Nanobody substitutions at the interface with Algiphilus PyrR

The starting design is a 115-residue nanobody (VHH) that lays all three CDR loops against helices and neighbouring loops of Algiphilus PyrR, the bifunctional pyr operon transcriptional regulator/uracil phosphoribosyltransferase. The structures and changes in binding described here are all computed, not measured.

Target sequence: MAESGSNDRDPDTTARLIAGMAQAIAAELPAPPTTSVLVGIERGGVAVAEALRAQLPAHVGFGTVDVSFHRDDYARRGLRTARPSDLPHSLEDTVVVLVDDVLQTGRTARAAMEVLFERGRPARVLLAALATRPGRQLPIQPDVVGVALTVRGDTHVAVEEDPLRIRIEEGCR

Starting design: QLQLVESGGGLVQAGGSMRLSCAASRNYRVSVMGWHRQAPGKQRELVAKIYYNVTYYADSVKGRFTISRDNTKNTVYLQMNSLKVEDTAVYYCAAYPSGSSDLYWGQGTQVTVSS

This is the structural model for those sequences.
């Protein structure tokens, strides 16, 4: 049977998912003077975070994190080259909303948290994902989800940008 | 640096309409754009924001104001309908360069709503 769902395919549906996520995030954020930062995981998570920022209060900060050297294979390369993350110098006592585009294994989120904790000890880290799919390999659950997809392992799920849309391409058997 | 140039504004009677425009420097990729306003004796407040088709409006302007954007021109618009005397303020364009935490401001344009 063909998999279908209007909120998985067009930009207007994706924008409504973003609006729901922003409302859920806003309900979790502290009042000033406690600082809050929205952090997109490079690469696809950044566009989702940009869209969320359009619907969050102005005092919520913004940052990006690159997890290339916190993945499983960096130790074998023996190199210490890293993309610059764009984060506040300190995340001490900050509420961080970590944003991913498609959450599957949890390994990207774990790596992102390692980068965050190099900047101090956040008071709280929330994980938000525009989409989740089966195949979780770590005990990591998102706090905020746009849509939870029920797709087979051979299904390709991507988030297109400009404007955002969730694209689902069925694999061959 | 990212530069923002506002146009529009002026005097309008209550119940009237007005459209503001703000163009961002063409050689910058711009993320969120929006409008803030500052009435005499008050703090600057958010009016509306837009990122492609994702929008936000302050409660005080919902249903009356419409934000829109032409991404090919890096230009944001604010269509203001059913204007009230309480909408009188200096309106400031605001924008983030893509991937940046820095918010940039225009010089502001006066909107005056008379009874």
């Amino acid at each position: 049977m063909a998999e279908s769902g209007s909120n998985d395919r067009d930009p207007d549906t994706t924008a409504r998912l973003i609006a729901g996520m922003a409302q859920a995030i806003a309900a979790e954020l502290p009042a000033p003077p406690t600082t809050s930062v929205l952090v997109g995981i490079e690469r696809g998570g950044v566009a989702v975070a940009e869209a969320l920022r359009a619907q969050l209060p102005a005092h919520v900060g913004f940052g990006t994190v690159d997890v290339s050297f916190h993945r499983d294979d960096y130790a074998r390369r023996g190199l210490r080259t890293a993309r610059p993350s764009d984060l506040p110098h300190s995340l001490e006592d900050t509420v961080v909303v970590l944003v991913d585009d498609v959450l599957q294994t949890g390994r990207t989120a774990r790596a992102a948290m390692e980068v965050l904790f190099e900047r101090g000890r956040p008071a709280r880290v929330l994980l938000a994902a525009l989409a989740t799919r089966p195949g979780r390999q770590l005990p990591i659950q998102p706090d905020v989800v746009g849509v939870a997809l029920t797709v087979r392992g051979d299904t390709h799920v991507a988030v297109e940008e400009d404007p955002l849309r969730i694209r689902i391409e069925e694999g061959c058997r | 640096q990212l530069q923002l140039v506002e146009s529009g504004g002026g005097l309008v009677q209550a119940g009237g309409s007005m459209r503001l425009s703000c163009a961002a420097s063409r050689n910058y990729r711009v993320s969120v754009m929006g409008w803030h306003r500052q009435a005499p004796g008050k703090q600057r407040e958010l009016v509306a924001k837009i990122y492609y088709n994702v929008t936000y409006y302050a409660d005080s302007v919902k249903g009356r104001f419409t934000i829109s954007r032409d991404n090919t021109k890096n230009t944001v618009y604010l269509q203001m309908n059913s204007l009230k005397v309480e909408d009188t303020a200096v309106y400031y364009c605001a924008a983030y360069p893509s991937g940046s935490s820095d918010l940039y401001w225009g010089q502001g344009t006066q909107v005056t709503v008379s009874s």

Numbering runs sequentially along each chain, with no antibody scheme. Much of the binder gathers around the target helix bearing Glu50, Ala51, Arg53, Ala54 and Gln55. To one side, CDR2 reaches target Pro11, Asp12 and Ala15, while binder Arg29 and Tyr52 meet the target loop around Asp162. Each trial makes substitutions in the binder and is compared with the parent sequence, meaning the best design so far.

If the binder takes on p.Asn53Phe, its engagement with the target is predicted to be severely impaired. Binder Asn53 hydrogen-bonds to target Asp12 and the backbone of target Pro11, whereas the variant cannot be placed reliably. A phenyl ring has no group to make such bonds, and its bulk may also be a problem.

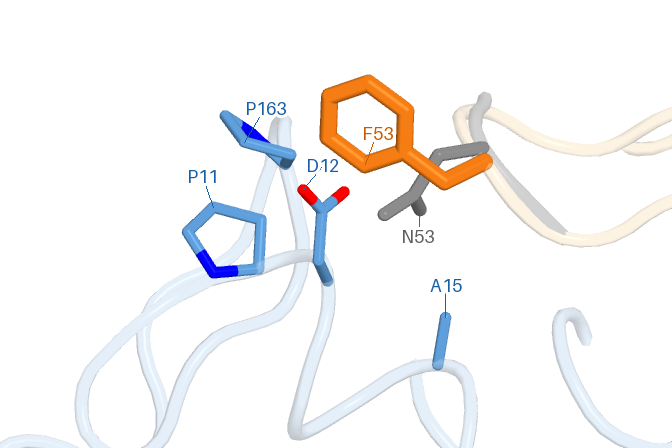
Close-up of p.Asn53Phe, with the old side chain in gray, the new one in orange and target Pro11, Asp12, Ala15 and Pro163 in blue. These views use one predicted model apiece and draw its polar contacts as dashes; the description keeps to bonds found in a majority of the models.

The model says p.Lys49Leu greatly weakens the interface. Binder Lys49 donates hydrogen bonds to the backbone of target Arg53 and Leu56 and rests against target Ala54. No dependable arrangement emerges with leucine. An amino group suits the exposed carbonyls at the end of a helix, so its loss is a plausible cause.

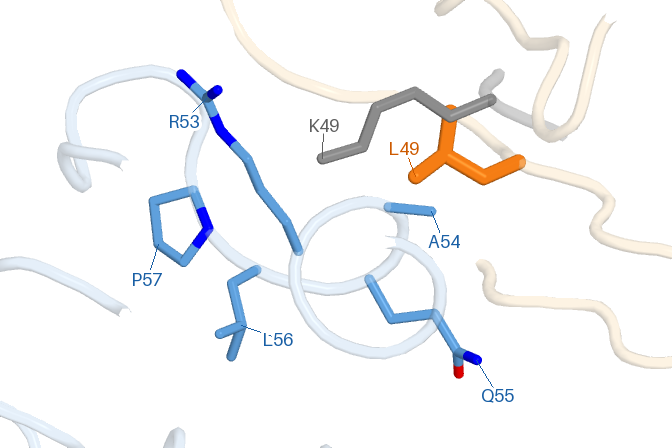
The p.Lys49Leu substitution beside target Arg53, Ala54 and Leu56.

Predicted binding under p.Ser31His is sharply impaired. Binder Ser31 sits against target Glu50, hydrogen-bonding to it and to target Arg53. Histidine can form hydrogen bonds too, but its ring may be too large for this spot. How the variant would sit is unresolved.

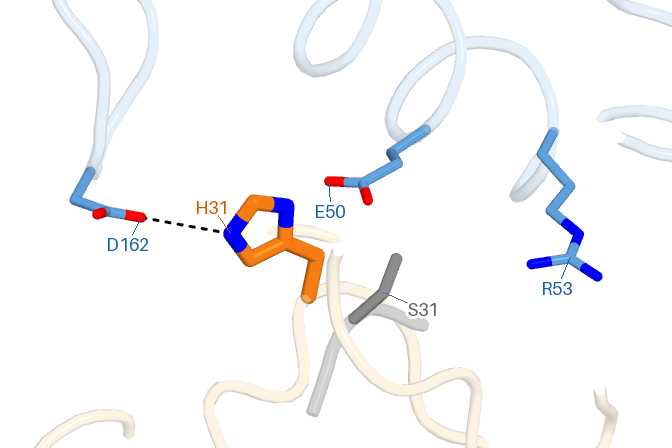
The p.Ser31His substitution with target Glu50, Arg53 and Asp162.

For the variant with p.Lys49Leu, p.Thr55Tyr and p.Tyr96Glu, the computed verdict is a much poorer binder. In the parent sequence, Lys49 holds the end of the target helix, the Thr55 backbone bonds to target Gln55, and Tyr96 leans on target Arg53. The variant yields no trustworthy complex. Since p.Lys49Leu is very damaging alone, the trial says little about its companions.

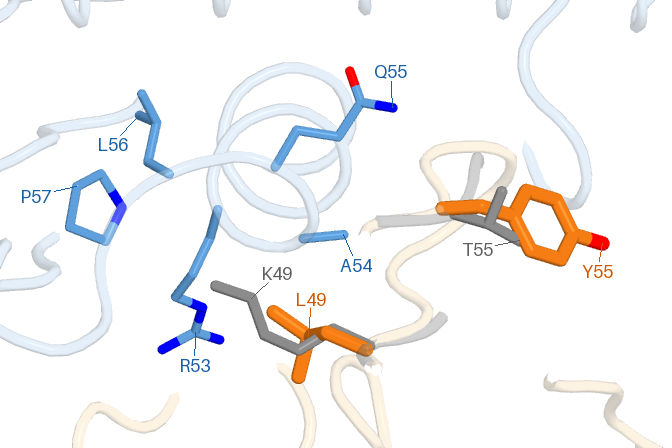
The p.Lys49Leu and p.Thr55Tyr substitutions, overlaid on the parent pose near target Arg53, Gln55 and Leu56.

If the binder takes on p.Arg29Tyr, p.Tyr51Trp and p.Asn53Asp, its engagement is expected to fall steeply. Binder Arg29 forms a salt bridge with target Asp162, and binder Tyr51 lies on target Glu50 and Ala51. The new contacts are uncertain. Losing the positive charge, enlarging the ring or bringing a carboxylate near target Asp12 could each contribute.

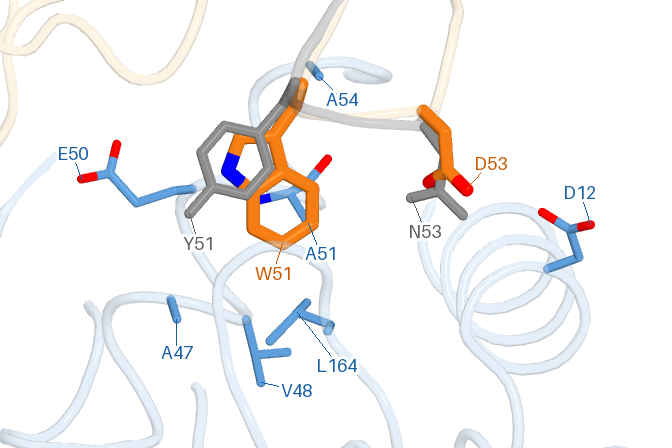
The p.Tyr51Trp and p.Asn53Asp substitutions, overlaid on the parent pose near target Asp12, Glu50, Ala51 and Leu164.

The model says p.Asn53Arg weakens the interface severely. Arginine can donate hydrogen bonds, yet the variant finds no convincing placement. Its long, charged side chain probably fits poorly where the neutral amide meets the backbone of target Pro11, even with acidic target Asp12 nearby.

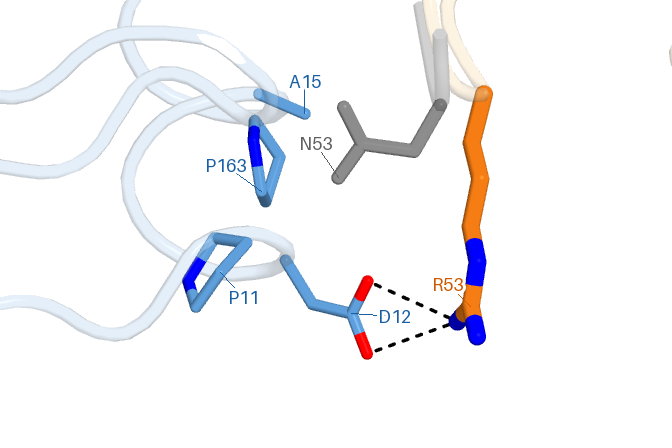
The p.Asn53Arg substitution with target Pro11, Asp12, Ala15 and Pro163.

Binding under p.Asn53Thr and p.Ser98Lys is predicted to be impaired. Binder Ser98 only grazes target Glu50, and the modelled variant is too uncertain to show whether lysine pairs with that acid. The short, branched threonine may fail to reproduce asparagine's hydrogen bonds, but the two effects cannot be separated.

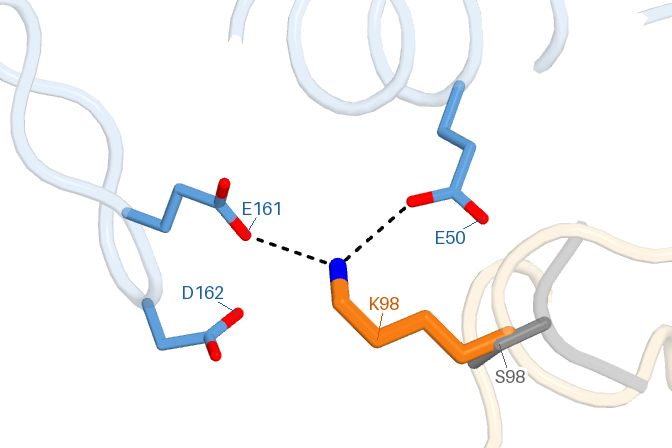
The p.Ser98Lys substitution with target Glu50, Glu161 and Asp162.

For the variant with p.Tyr51Asn, p.Ser100Phe and p.Ser101Gln, the predicted verdict is a heavily impaired binder. It gives up the ring covering target Glu50 and Ala51. It also enlarges binder Ser100, whose backbone bonds to target Arg53, and binder Ser101, which skims target Arg53, Phe62 and Asp86. Without a reliable structure, lost packing and a crowded CDR3 both remain possible causes.

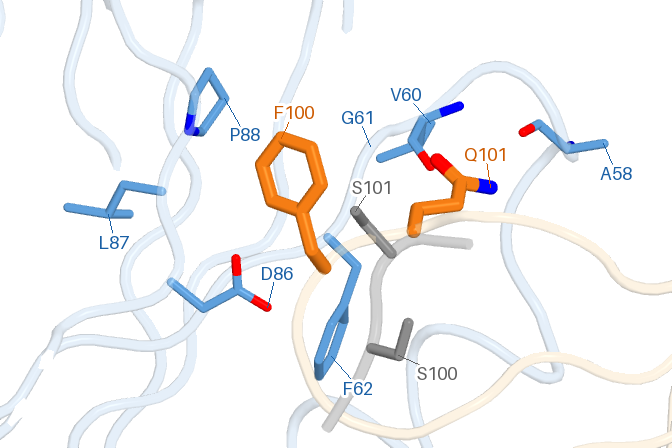
The p.Ser100Phe and p.Ser101Gln substitutions, overlaid on the parent pose near target Val60, Phe62 and Asp86.

If the binder takes on p.Tyr56Leu, its engagement is predicted to be enhanced. Binder Tyr56 makes only glancing contact with target Ala54 and Gln55, while leucine settles against that glutamine. A side chain smaller than tyrosine may fit the end of the helix more easily. This variant becomes the parent sequence.

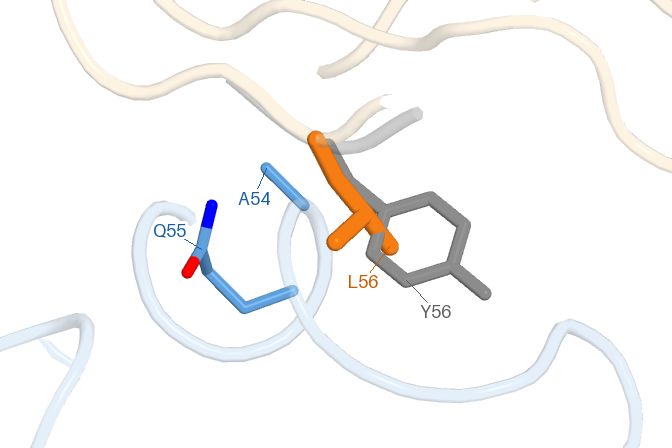
The p.Tyr56Leu substitution with target Ala54 and Gln55.

The model says p.Tyr51Phe, p.Asn53Gln and p.Leu56Asn together strengthen the interface. Binder Phe51 keeps the contacts with target Glu50 and Ala51 and adds target Ala47 and Leu164, a largely nonpolar patch that may prefer a ring without a hydroxyl. Binder Gln53 keeps the bond to the target Pro11 backbone, adds one to the target Leu164 backbone, and lies against target Pro11, Pro163 and Leu164. Binder Asn56 retains little of leucine's packing.

Elsewhere, binder Lys49 gains a bond to the target Ala54 backbone, and binder Tyr52 leaves target Pro163 and moves its hydrogen bond from target Asp162 to Glu161. No single substitution can take the credit, and all three are carried forward.

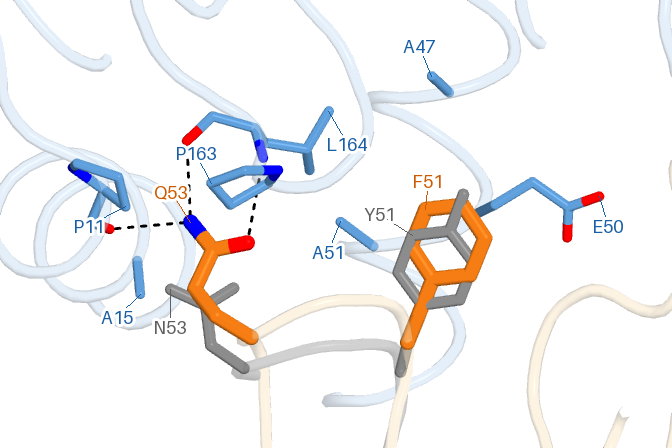
The p.Asn53Gln and p.Tyr51Phe substitutions with target Pro11, Ala47, Glu50, Ala51 and Leu164.

Computed binding under p.Tyr52Asn and p.Val54Asp is greatly impaired. Binder Tyr52 spreads across target Glu161, Asp162 and Leu164, and binder Val54 nestles among target Ala15, Ile18 and Gln55. The variant has no well-defined placement. Removing the ring and putting a charge into a mostly hydrophobic site are both likely to be costly.

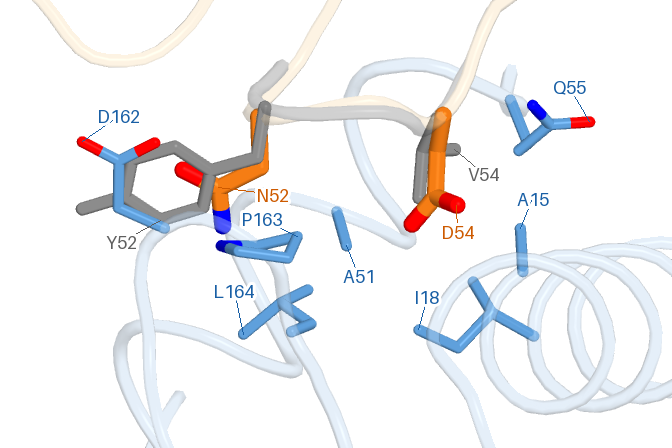
The p.Val54Asp and p.Tyr52Asn substitutions, overlaid on the parent pose near target Ala15, Ile18, Asp162 and Leu164.

For the variant with p.Ser31Gly and p.Gln53Asn, the computed verdict is an improved binder. Glycine gives up serine's hydrogen bonds to target Glu50 and Arg53 and hardly meets the target. The restored Asn53 still bonds to the backbones of target Pro11 and Leu164, though it no longer rests on the proline. Binder Asn56 takes over from Lys49 in bonding to the target Ala54 backbone. These contacts do not explain the gain, although glycine may let CDR1 sit more comfortably. Both substitutions enter the parent sequence.

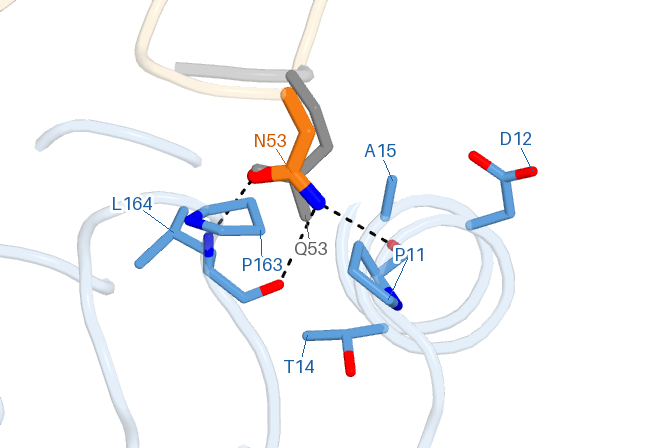
The p.Gln53Asn substitution with target Pro11, Asp12, Pro163 and Leu164.

If the binder takes on p.Ser98Tyr, its engagement is expected to be enhanced. Binder Ser98 at this stage hydrogen-bonds to target Glu50. Tyrosine instead lies along target Val46, Ala47 and Glu50 and bonds to the backbone of that alanine. The binder Val32 backbone also gains a bond to target Glu50, and binder framework residue Asn71 comes to rest on target Asp162. The ring probably helps by covering helix surface beyond serine's reach, and the substitution is kept.

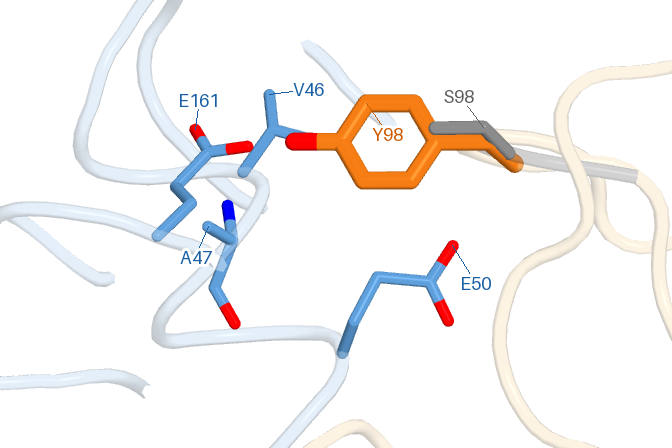
The p.Ser98Tyr substitution with target Val46, Ala47, Glu50 and Glu161.

The model says p.Asn53Gln leaves the interface about as strong as before. Both amides bond to the backbones of target Pro11 and Leu164. Glutamine adds packing against target Pro11 and Ala15, and binder Tyr52 gains a bond to target Glu161, without clear benefit. The shared amide seems to matter more than its reach. The parent sequence keeps Asn53.

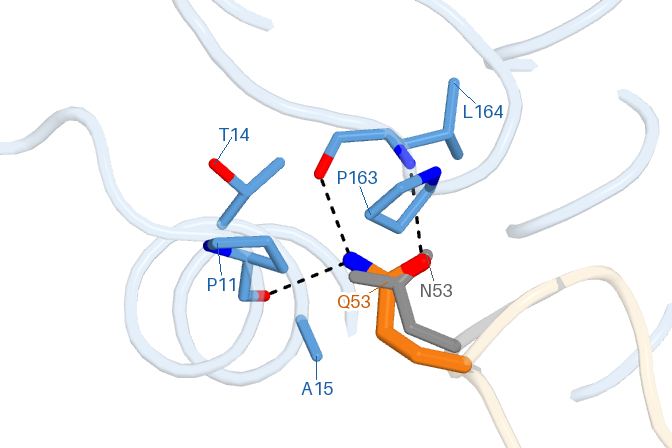
The p.Asn53Gln substitution with target Pro11, Ala15, Pro163 and Leu164.

Predicted binding under p.Tyr52Asn, p.Tyr96Asp and p.Tyr98Leu is severely impaired. Binder Asn52 loses the packing against target Glu161, and binder Leu98 meets target Glu50 but no longer Val46 or Ala47. Binder Asp96 trades packing against target Arg53 for a salt bridge with it. The bond from binder Val32 to target Glu50 disappears, as does the contact of binder Phe51 with target Leu164. The new charge pair apparently cannot repay the combined loss of aromatic surface.

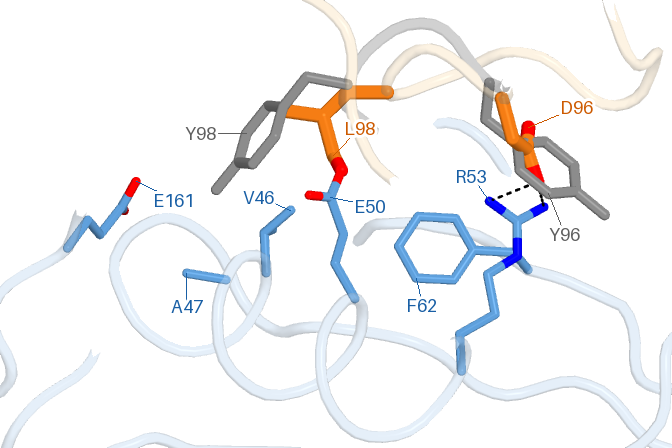
The p.Tyr98Leu and p.Tyr96Asp substitutions with target Val46, Ala47, Glu50 and Arg53.

For the variant with p.Tyr52Gly and p.Ser101Asp, the modelled verdict is a far weaker binder. Binder Asp101 keeps serine's contact with target Phe62 and forms a salt bridge with target Arg53, but Gly52 merely brushes target Asp162, where tyrosine covers the loop. The binder shifts, and its Val32 loses the bond to target Glu50. Target Leu164 loses both the packing from binder Phe51 and the bond from binder Asn53. The missing ring is a plausible cause, though it is not tested alone.

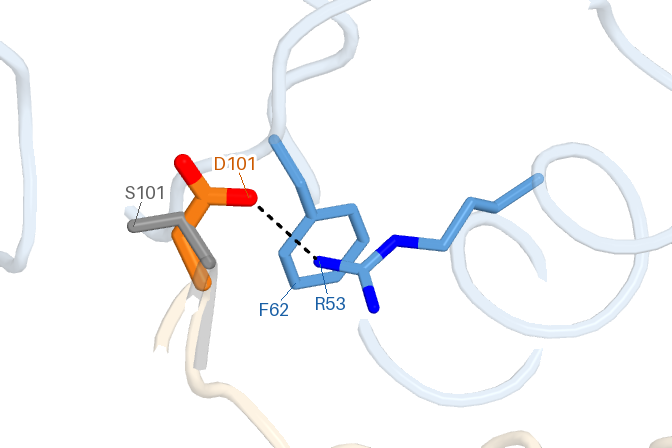
The p.Ser101Asp substitution with target Arg53 and Phe62.

If the binder takes on p.Gly31Asn, its engagement is predicted to be greatly impaired. Binder Gly31 scarcely contacts target Glu50, yet with asparagine no credible complex emerges. Taken with the histidine result and the tolerance of serine, this suggests room for only a very small residue.

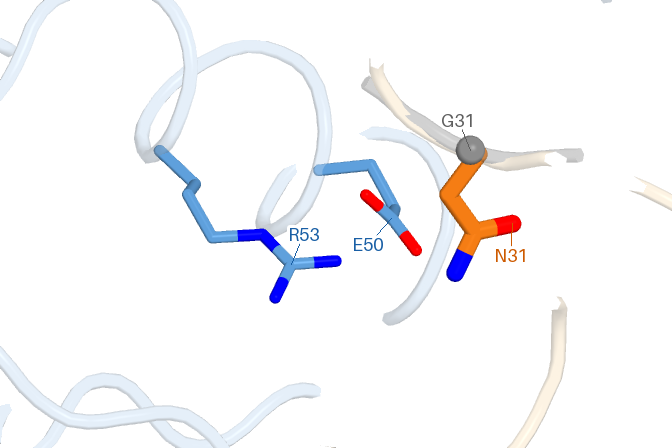
The p.Gly31Asn substitution, overlaid on the parent pose near target Glu50 and Arg53.

The best design of the series is the parent sequence established by p.Ser98Tyr. It differs from the start by p.Ser31Gly, p.Tyr51Phe, p.Tyr56Asn and p.Ser98Tyr. Its predicted binding is far better than that of the starting design, and its interface is modelled with confidence.

Final design: QLQLVESGGGLVQAGGSMRLSCAASRNYRVGVMGWHRQAPGKQRELVAKIFYNVTNYADSVKGRFTISRDNTKNTVYLQMNSLKVEDTAVYYCAAYPYGSSDLYWGQGTQVTVSS

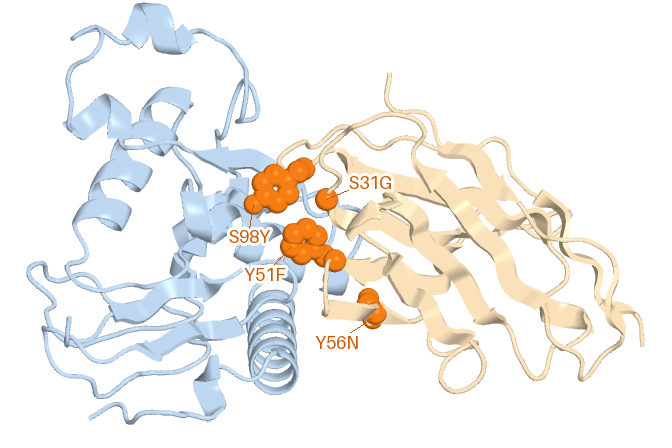
The whole final complex, with the target in pale blue, the binder in pale orange and the side chains that differ from the start as orange spheres.

Against this target, the predictions favor aromatic and nonpolar packing combined with hydrogen bonds to the target backbone. Binder Phe51 and Tyr98 cover the target helix around Ala47 and Glu50, Tyr96 rests on target Arg53, Tyr52 lies on the target loop from Glu161 to Leu164, and Val54 fits beside target Ala15 and Ile18. Of these, only Tyr98 is supported by a substitution made alone. The favored polar anchors are lysine at binder position 49, for the carbonyls at the helix end, and a neutral amide at position 53, either asparagine or glutamine. Binder position 31 is best kept as small as glycine or serine, while position 56 does better with leucine than tyrosine and also accommodates asparagine.

The predictions disfavor larger residues at binder position 31, phenylalanine or arginine at 53, and leucine at 49. On the less direct evidence of combined substitutions, they also argue against an acid at 54, a small residue at 52, and giving up aromatic contacts in exchange for a salt bridge to target Arg53.